Designing a nanobody against the PTB domain of EPS8L1

The surface this nanobody covers is made mostly of beta strands and loops, with hydrophobic side chains lying among polar and charged ones. It belongs to the PTB domain of human epidermal growth factor receptor kinase substrate 8-like protein 1 (EPS8L1). All structures and binding effects here are computed, and only experiments could confirm them.

Target sequence: QYPVNHLVTFCLGEDDGVHTVEDASRKLAVMDSQGRVWAQEMLLRVSPDHVTLLDPASKEELESYPLGAIVRCDAVMPPGRSRSLLLLVCQEPERAQPDVHFFQGLRLGAELIREDIQGALHNYRSGRGE

Starting nanobody: QLQLVESGGGLVQAGGSMRLSCAASRNADFLYAGWHRQAPGKQRELVAKIRGSSTDYADSVKGRFTISRDNTKNTVYLQMNSLKVEDTAVYYCAAISSPGGRNYWGQGTQVTVSS

Predicted starting complex, target first:
């Protein structure tokens, strides 16, 4: 489990001016400068079939992303940040457009979390780890 | 498109009370809802947040402010008692959706506390 701050999520093509991951990164930078980022501490857990967000105090599941819905997982550095952020792009079958989620690692950096998720995605796609 | 609209701000005497409302334009599951404020020349600060029955407050407002939620009206309230001049700020309603964690912000409502 990784302590993270969830910073913001955008819906590509729905949020004003946000059509690409690059647009999302730029909008995050603008929101940061305006004080409009409401960061929430969560625990991020990587499993063979999901990436799950938990409440740090109660350990209740807040959100879960099936690995089959994760279309992109990167570490990126949007303008105005000195540390990389974890970026997840999720496309669920019921949704018309994908979401882009930004997280900041609190103990371990975004690159290590990305490597863990990428390993889980690799195993899932290769072994059908559903 | 989901929108948050604040109301209830205005001018109030020190020691007085005021209730802010934040209405969502549609029924939505929020992971968190809360109030932030920004005084002139200051950084925005979290004032209060709510998730289910769990609430949390900035130290500067504990015992004076109460956040509550009426799910039947899709509305979050901030009851502000024993107001001080230093509570003067633009108050913003914010919410984080479930699922997905999307951030929603209102346009803000001015609260001015006169001595």

Numbering runs sequentially along each chain, without an antibody scheme. Each step mutates the working design, meaning the best binder so far, and is compared with it.

Step 1. Mutating R to Y at position 51, S to G at position 98 and P to R at position 99 would impair recognition of the target. True?

Result: Not true; recognition is predicted to improve. In CDR2, R51 forms a salt bridge with target E60, whereas Y51 hydrogen bonds to E60 and also rests against target D55 and L62. The ring probably suits this partly hydrophobic, partly acidic patch. In CDR3, position 98 only grazes target E63 either way, while R99 gains a salt bridge to target E92 but approaches the target's positive R95. The credit cannot be divided, and all three mutations carry forward.

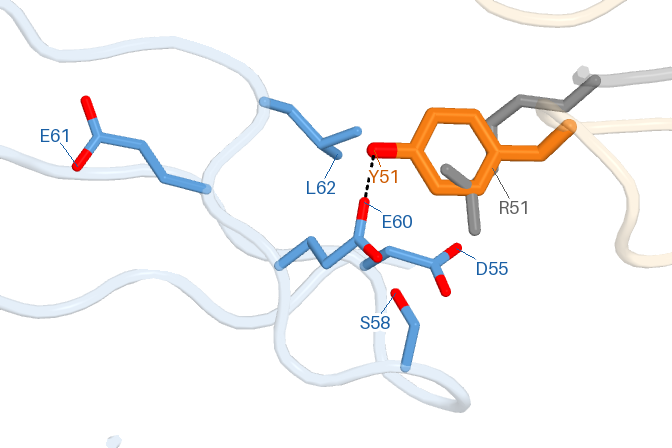
R to Y at position 51, with the old side chain gray, the new one orange, and target D55, S58, E60, E61 and L62 blue. Each close-up shows one of several predicted models, with close polar atoms joined by dashes; the text follows the consensus of the predictions, so the two can differ.

Step 2. May I ask whether binding goes down after A to M at position 33 and G to R at position 52?

Result: No, predicted binding goes up slightly instead. Position 33 in CDR1 hardly reaches target W38 with either side chain. In CDR2, G52 has no lasting contact, while R52 lies against target E60 and pairs with its charge. That attraction may contribute, though this step does not isolate it. Both mutations are kept.

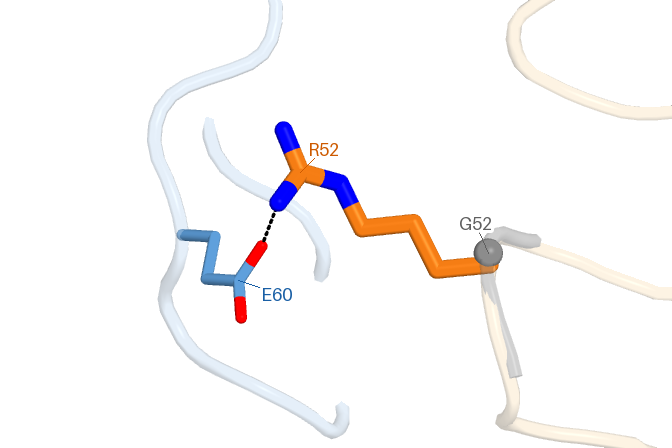
G to R at position 52, beside target E60.

Step 3. True or false: the variant with N to T at position 103 would outperform the working design.

Result: True, it is predicted to bind slightly better. In CDR3, N103 hydrogen bonds to the backbone of target L7 and touches target V8, while T103 only brushes target H6, L7 and W38. Binder R52 also loses its packing against target E60. The contacts do not explain the gain, but T103 joins the working design.

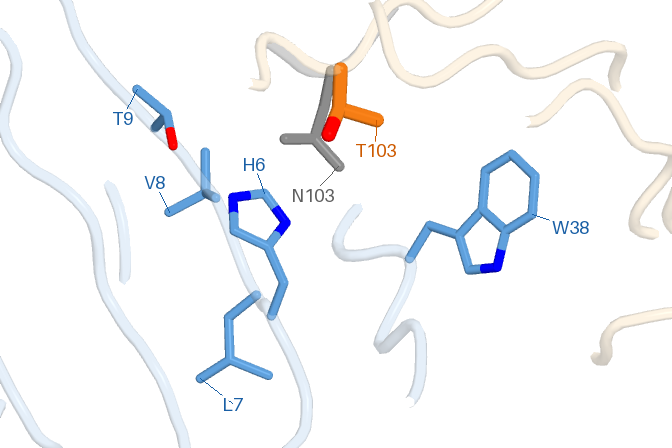
N to T at position 103, with target H6, L7, V8, T9 and W38.

Step 4. How's binding affected by R to G at position 52 and G to S at position 98?

Result: It isn't, really, according to the prediction. Both mutations restore starting residues. Binder position 52 gives up its salt bridge to target E60, and position 98 stays at the fringe of target E63. Elsewhere, binder T103 settles against target W38 and binder W105 loses contact with target V37. The tie suggests that the salt bridge is dispensable. The working design is unchanged.

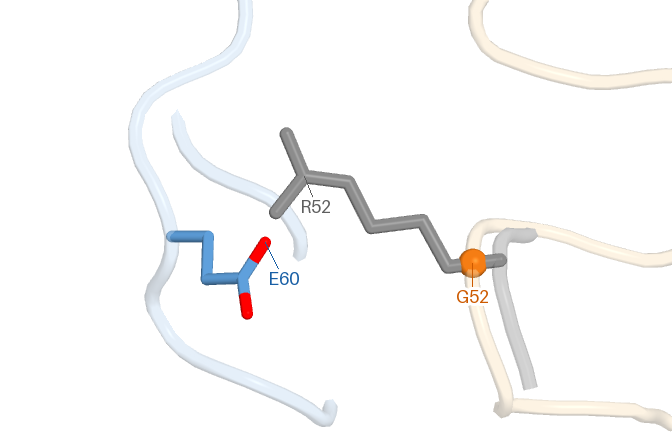
R to G at position 52, beside target E60.

Step 5. If F to N at position 30 and G to L at position 101 were the only differences from the working design, would binding remain the same?

Result: No, it is predicted to increase. In CDR3, G101 offers just a backbone hydrogen bond to target H6. L101 keeps it, adds a backbone bond to target T9, and nestles among target H6, M42, L53, E63 and F103. Neighbouring hydrogen bonds rearrange, with binder R102 now reaching the backbone of target T9, and binder L31 leaves target L62.

Leucine filling a largely hydrophobic site that glycine leaves empty is the likely explanation. Position 30 in CDR1 has no stable contact before or after, although an indirect effect remains possible. Both mutations carry forward.

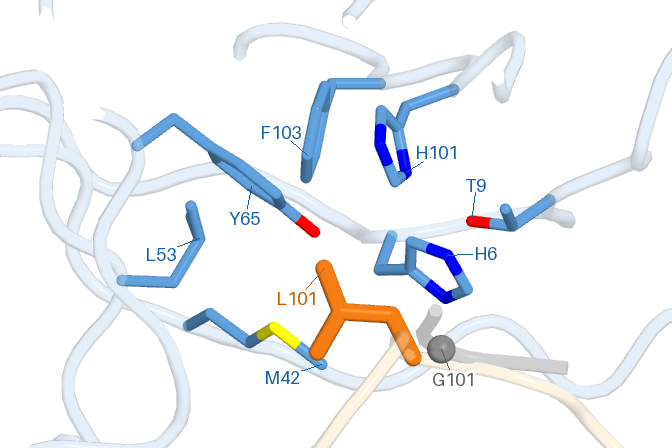
G to L at position 101, among target H6, T9, M42, L53, Y65, H101 and F103.

Step 6. Rate N to Y at position 30 with Y to L at position 32: helps, hurts, or neutral?

Result: Hurts, with a large predicted loss. Binder position 30 still has no steady partner. Nearby in CDR1, Y32 lies against target W38, Q40 and L62 and hydrogen bonds to target D55, while L32 keeps only W38 and Q40. The binder's framework residues R44 and W105 also lose their bonds to the backbone of target G35 and R36. Leucine lacks tyrosine's reach and hydroxyl, which probably accounts for much of the drop. Neither mutation is kept.

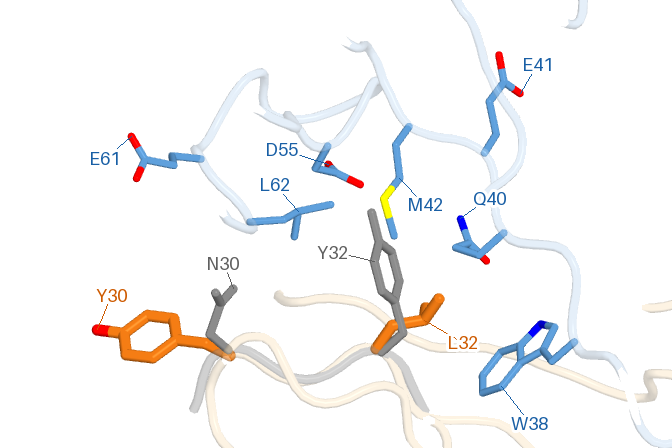
Y to L at position 32 and N to Y at position 30, with target residues including W38, Q40, D55 and L62.

Step 7. Mutating K to Y at position 49, Y to R at position 51 and R to K at position 99 would impair recognition. True?

Result: Not true; predicted recognition stays about steady. In CDR2, Y49 keeps lysine's contact with target W38 but loses its hydrogen bond to target Q40. Binder R51 trades contact with target L62 for salt bridges to target D55 and E60 and a hydrogen bond to target S58. Position 99 remains peripheral. In the framework, Q43 gains bonds to the target backbone as R44 and W105 lose theirs, and L46 leaves target W38. Gains and losses may cancel, and the working design stands.

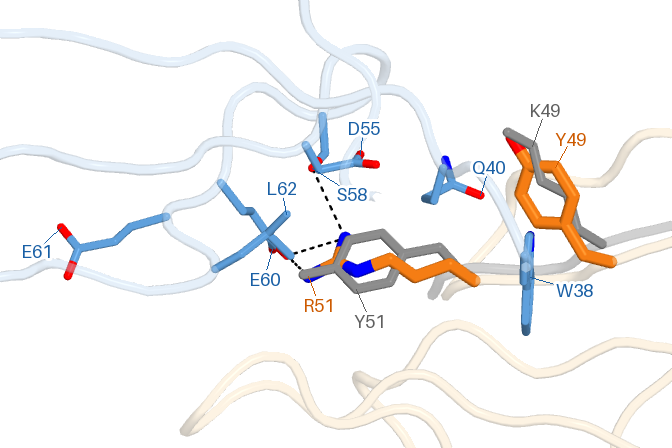
Y to R at position 51 and K to Y at position 49, with target residues including W38, Q40, D55, S58 and E60.

Step 8. After N to G at position 30 and R to G at position 52, does binding go down?

Result: No, it is predicted to stay about level. Binder position 30 remains without a steady contact, G52 loses arginine's contact with target E60, and binder L101 slips away from target L53. Neither replaced side chain seems essential. The mutations are not adopted.

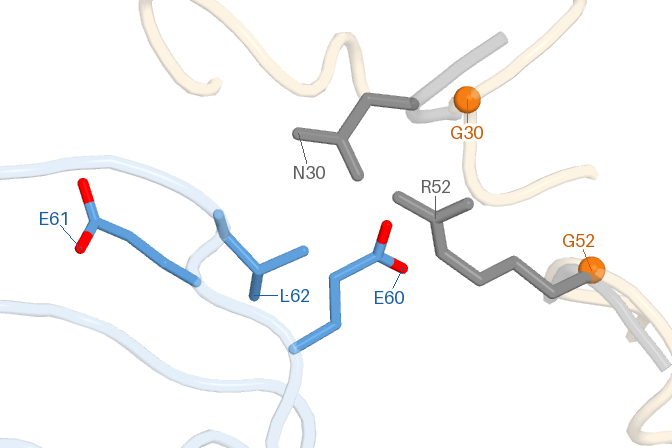
R to G at position 52 and N to G at position 30, with target E60, E61 and L62.

Step 9. True or false: the variant with R to I at position 52 would outperform the working design.

Result: False, the two roughly tie in the prediction. Isoleucine leans on target E60 as arginine does, again suggesting that charge matters little here. Binder R44 loses its bond to target G35 at no evident cost. The working design keeps R52.

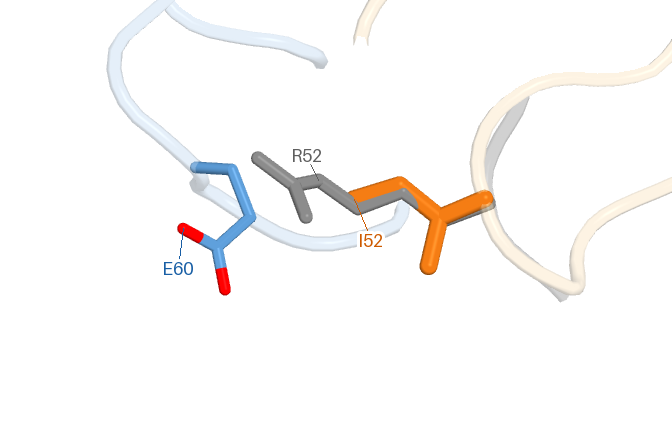
R to I at position 52, beside target E60.

Step 10. How's binding affected by K to F at position 49 and A to E at position 94?

Result: Negatively, and the predicted loss is large. Binder K49 and A94, the latter at the base of CDR3, both sit against target W38, and K49 hydrogen bonds to target Q40. The variant cannot be placed reliably on the target, so its contacts are unknown. A larger, charged glutamate may crowd the tryptophan, a plausible cause since step 7 tolerates an aromatic ring at position 49, but neither mutation is tested alone. Both are dropped.

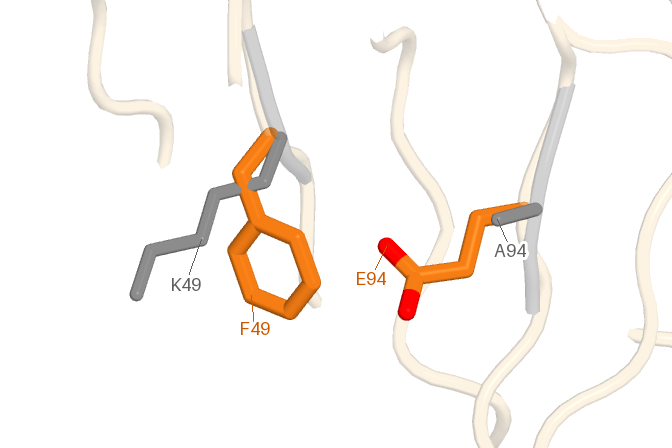
K to F at position 49 and A to E at position 94, with the old binder superimposed on the new one.

Step 11. If T to N at position 103 were the only difference from the working design, would binding remain the same?

Result: No, it is predicted to decrease slightly. Binder T103 skims target H6 and W38, while N103 contacts target V8 and bonds to the backbone of target T9. Among other shifts, binder R102 loses its own bond to T9 and nears the like charge of target R95, which may offset those gains. This agrees with step 3, and T103 stays.

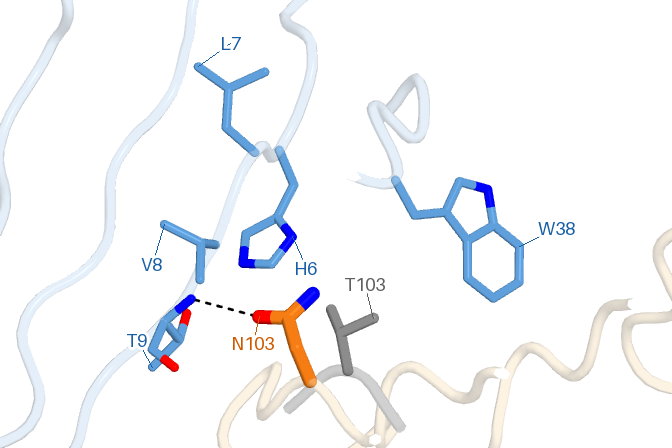
T to N at position 103, with target H6, L7, V8, T9 and W38.

Step 12. Rate Y to F at position 32, M to A at position 33 and R to P at position 99 together: helps, hurts, or neutral?

Result: Hurts, in the prediction. Binder F32 preserves the ring's contacts with target W38, Q40 and L62 but cannot hydrogen bond to target D55. Positions 33 and 99 make only glancing contact before and after. Binder R44 also leaves target G35, and binder L101 loses its backbone bond to target H6. The missing hydroxyl fits step 6, though proline could also be reshaping CDR3. None of the three is kept.

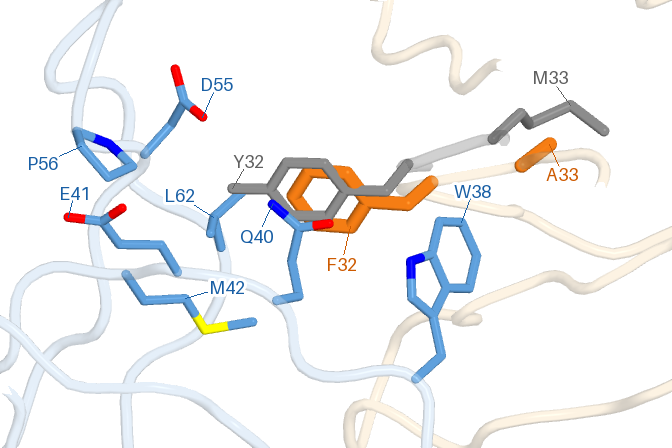
Y to F at position 32 and M to A at position 33, with target residues including W38, Q40, D55 and L62.

Step 13. Mutating G to K at position 34, Y to K at position 51 and A to E at position 95 would impair recognition. True?

Result: True, recognition is predicted to be severely impaired. Beforehand, G34 in CDR1 and A95 in CDR3 lie just within reach of target W38, and binder Y51 covers target D55 and L62. The new complex is too uncertain to assign contacts. Long, charged side chains replacing tiny ones may disturb the binder's fold or its fit around W38, and losing the tyrosine may add to that. The working design stands.

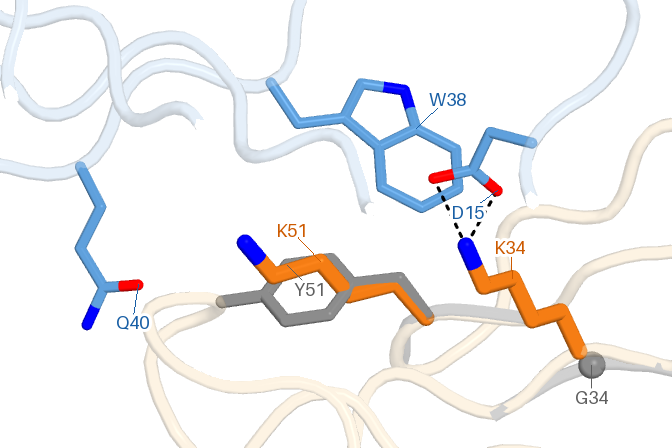
Y to K at position 51 and G to K at position 34, with the old binder superimposed on the new one and target D15, W38 and Q40 shown.

Step 14. May I ask whether binding goes down after Y to V at position 51 and R to N at position 102?

Result: Yes, predicted binding goes down sharply. Where binder Y51 rests on target D55 and L62, the shorter valine scarcely reaches D55. In CDR3, R102 lies along target T9, bonds to its backbone and forms a salt bridge with target D15, whereas N102 makes only faint contacts. Binder L101 and R44 also lose contact with target E63 and G35 respectively, though binder R99 gains a salt bridge to target E92. Both shortened side chains plausibly contribute, and neither is kept.

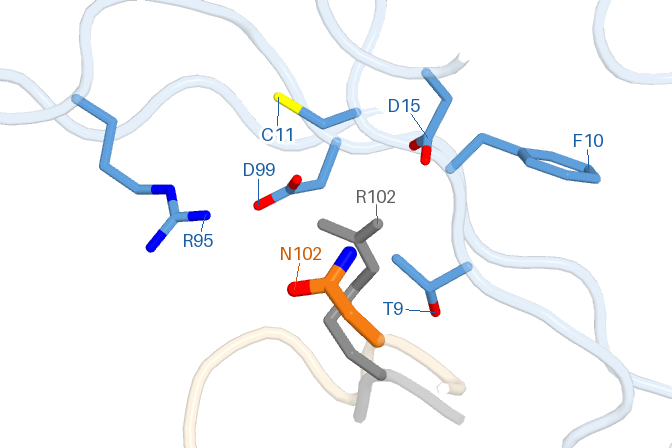
R to N at position 102, with target T9, F10, C11, D15, R95 and D99.

The best design overall comes from step 5 and is predicted to bind far better than the start. It carries N30, M33, Y51, R52, G98, R99, L101 and T103.

Final nanobody: QLQLVESGGGLVQAGGSMRLSCAASRNADNLYMGWHRQAPGKQRELVAKIYRSSTDYADSVKGRFTISRDNTKNTVYLQMNSLKVEDTAVYYCAAISGRGLRTYWGQGTQVTVSS

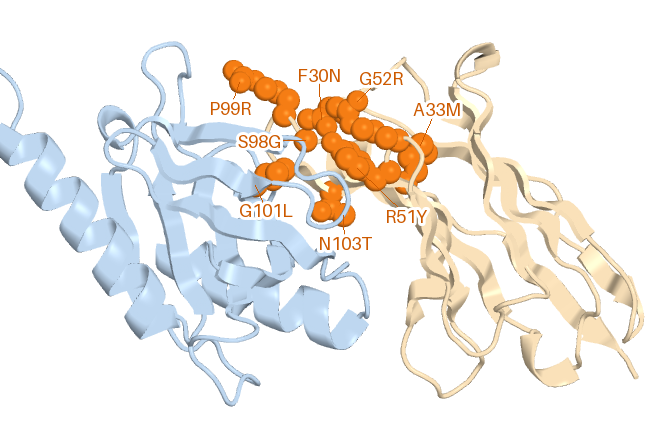
The whole final complex, with the target pale blue, the binder pale orange, and side chains that differ from the start as orange spheres.

What does this target want from a binder? The predictions favor a close fit around target W38, supplied by binder Y32, H36, L46, K49, A94, I96 and W105. They favor tyrosine at position 32, with a ring for packing and a hydroxyl for target D55. At position 51, tyrosine spans target D55 and L62, although arginine ties in one combination. In CDR3, they favor leucine at 101 for the site lined by target M42, L53 and F103, a long positive side chain at 102 to reach target D15, and, slightly, threonine over asparagine at 103.

Binder positions 52 and 98 appear tolerant. The changes to avoid, all inferred from combined mutations, are bulky charged residues at the small positions 34, 94 and 95, loss of the tyrosine at 32, and short side chains at 51 and 102.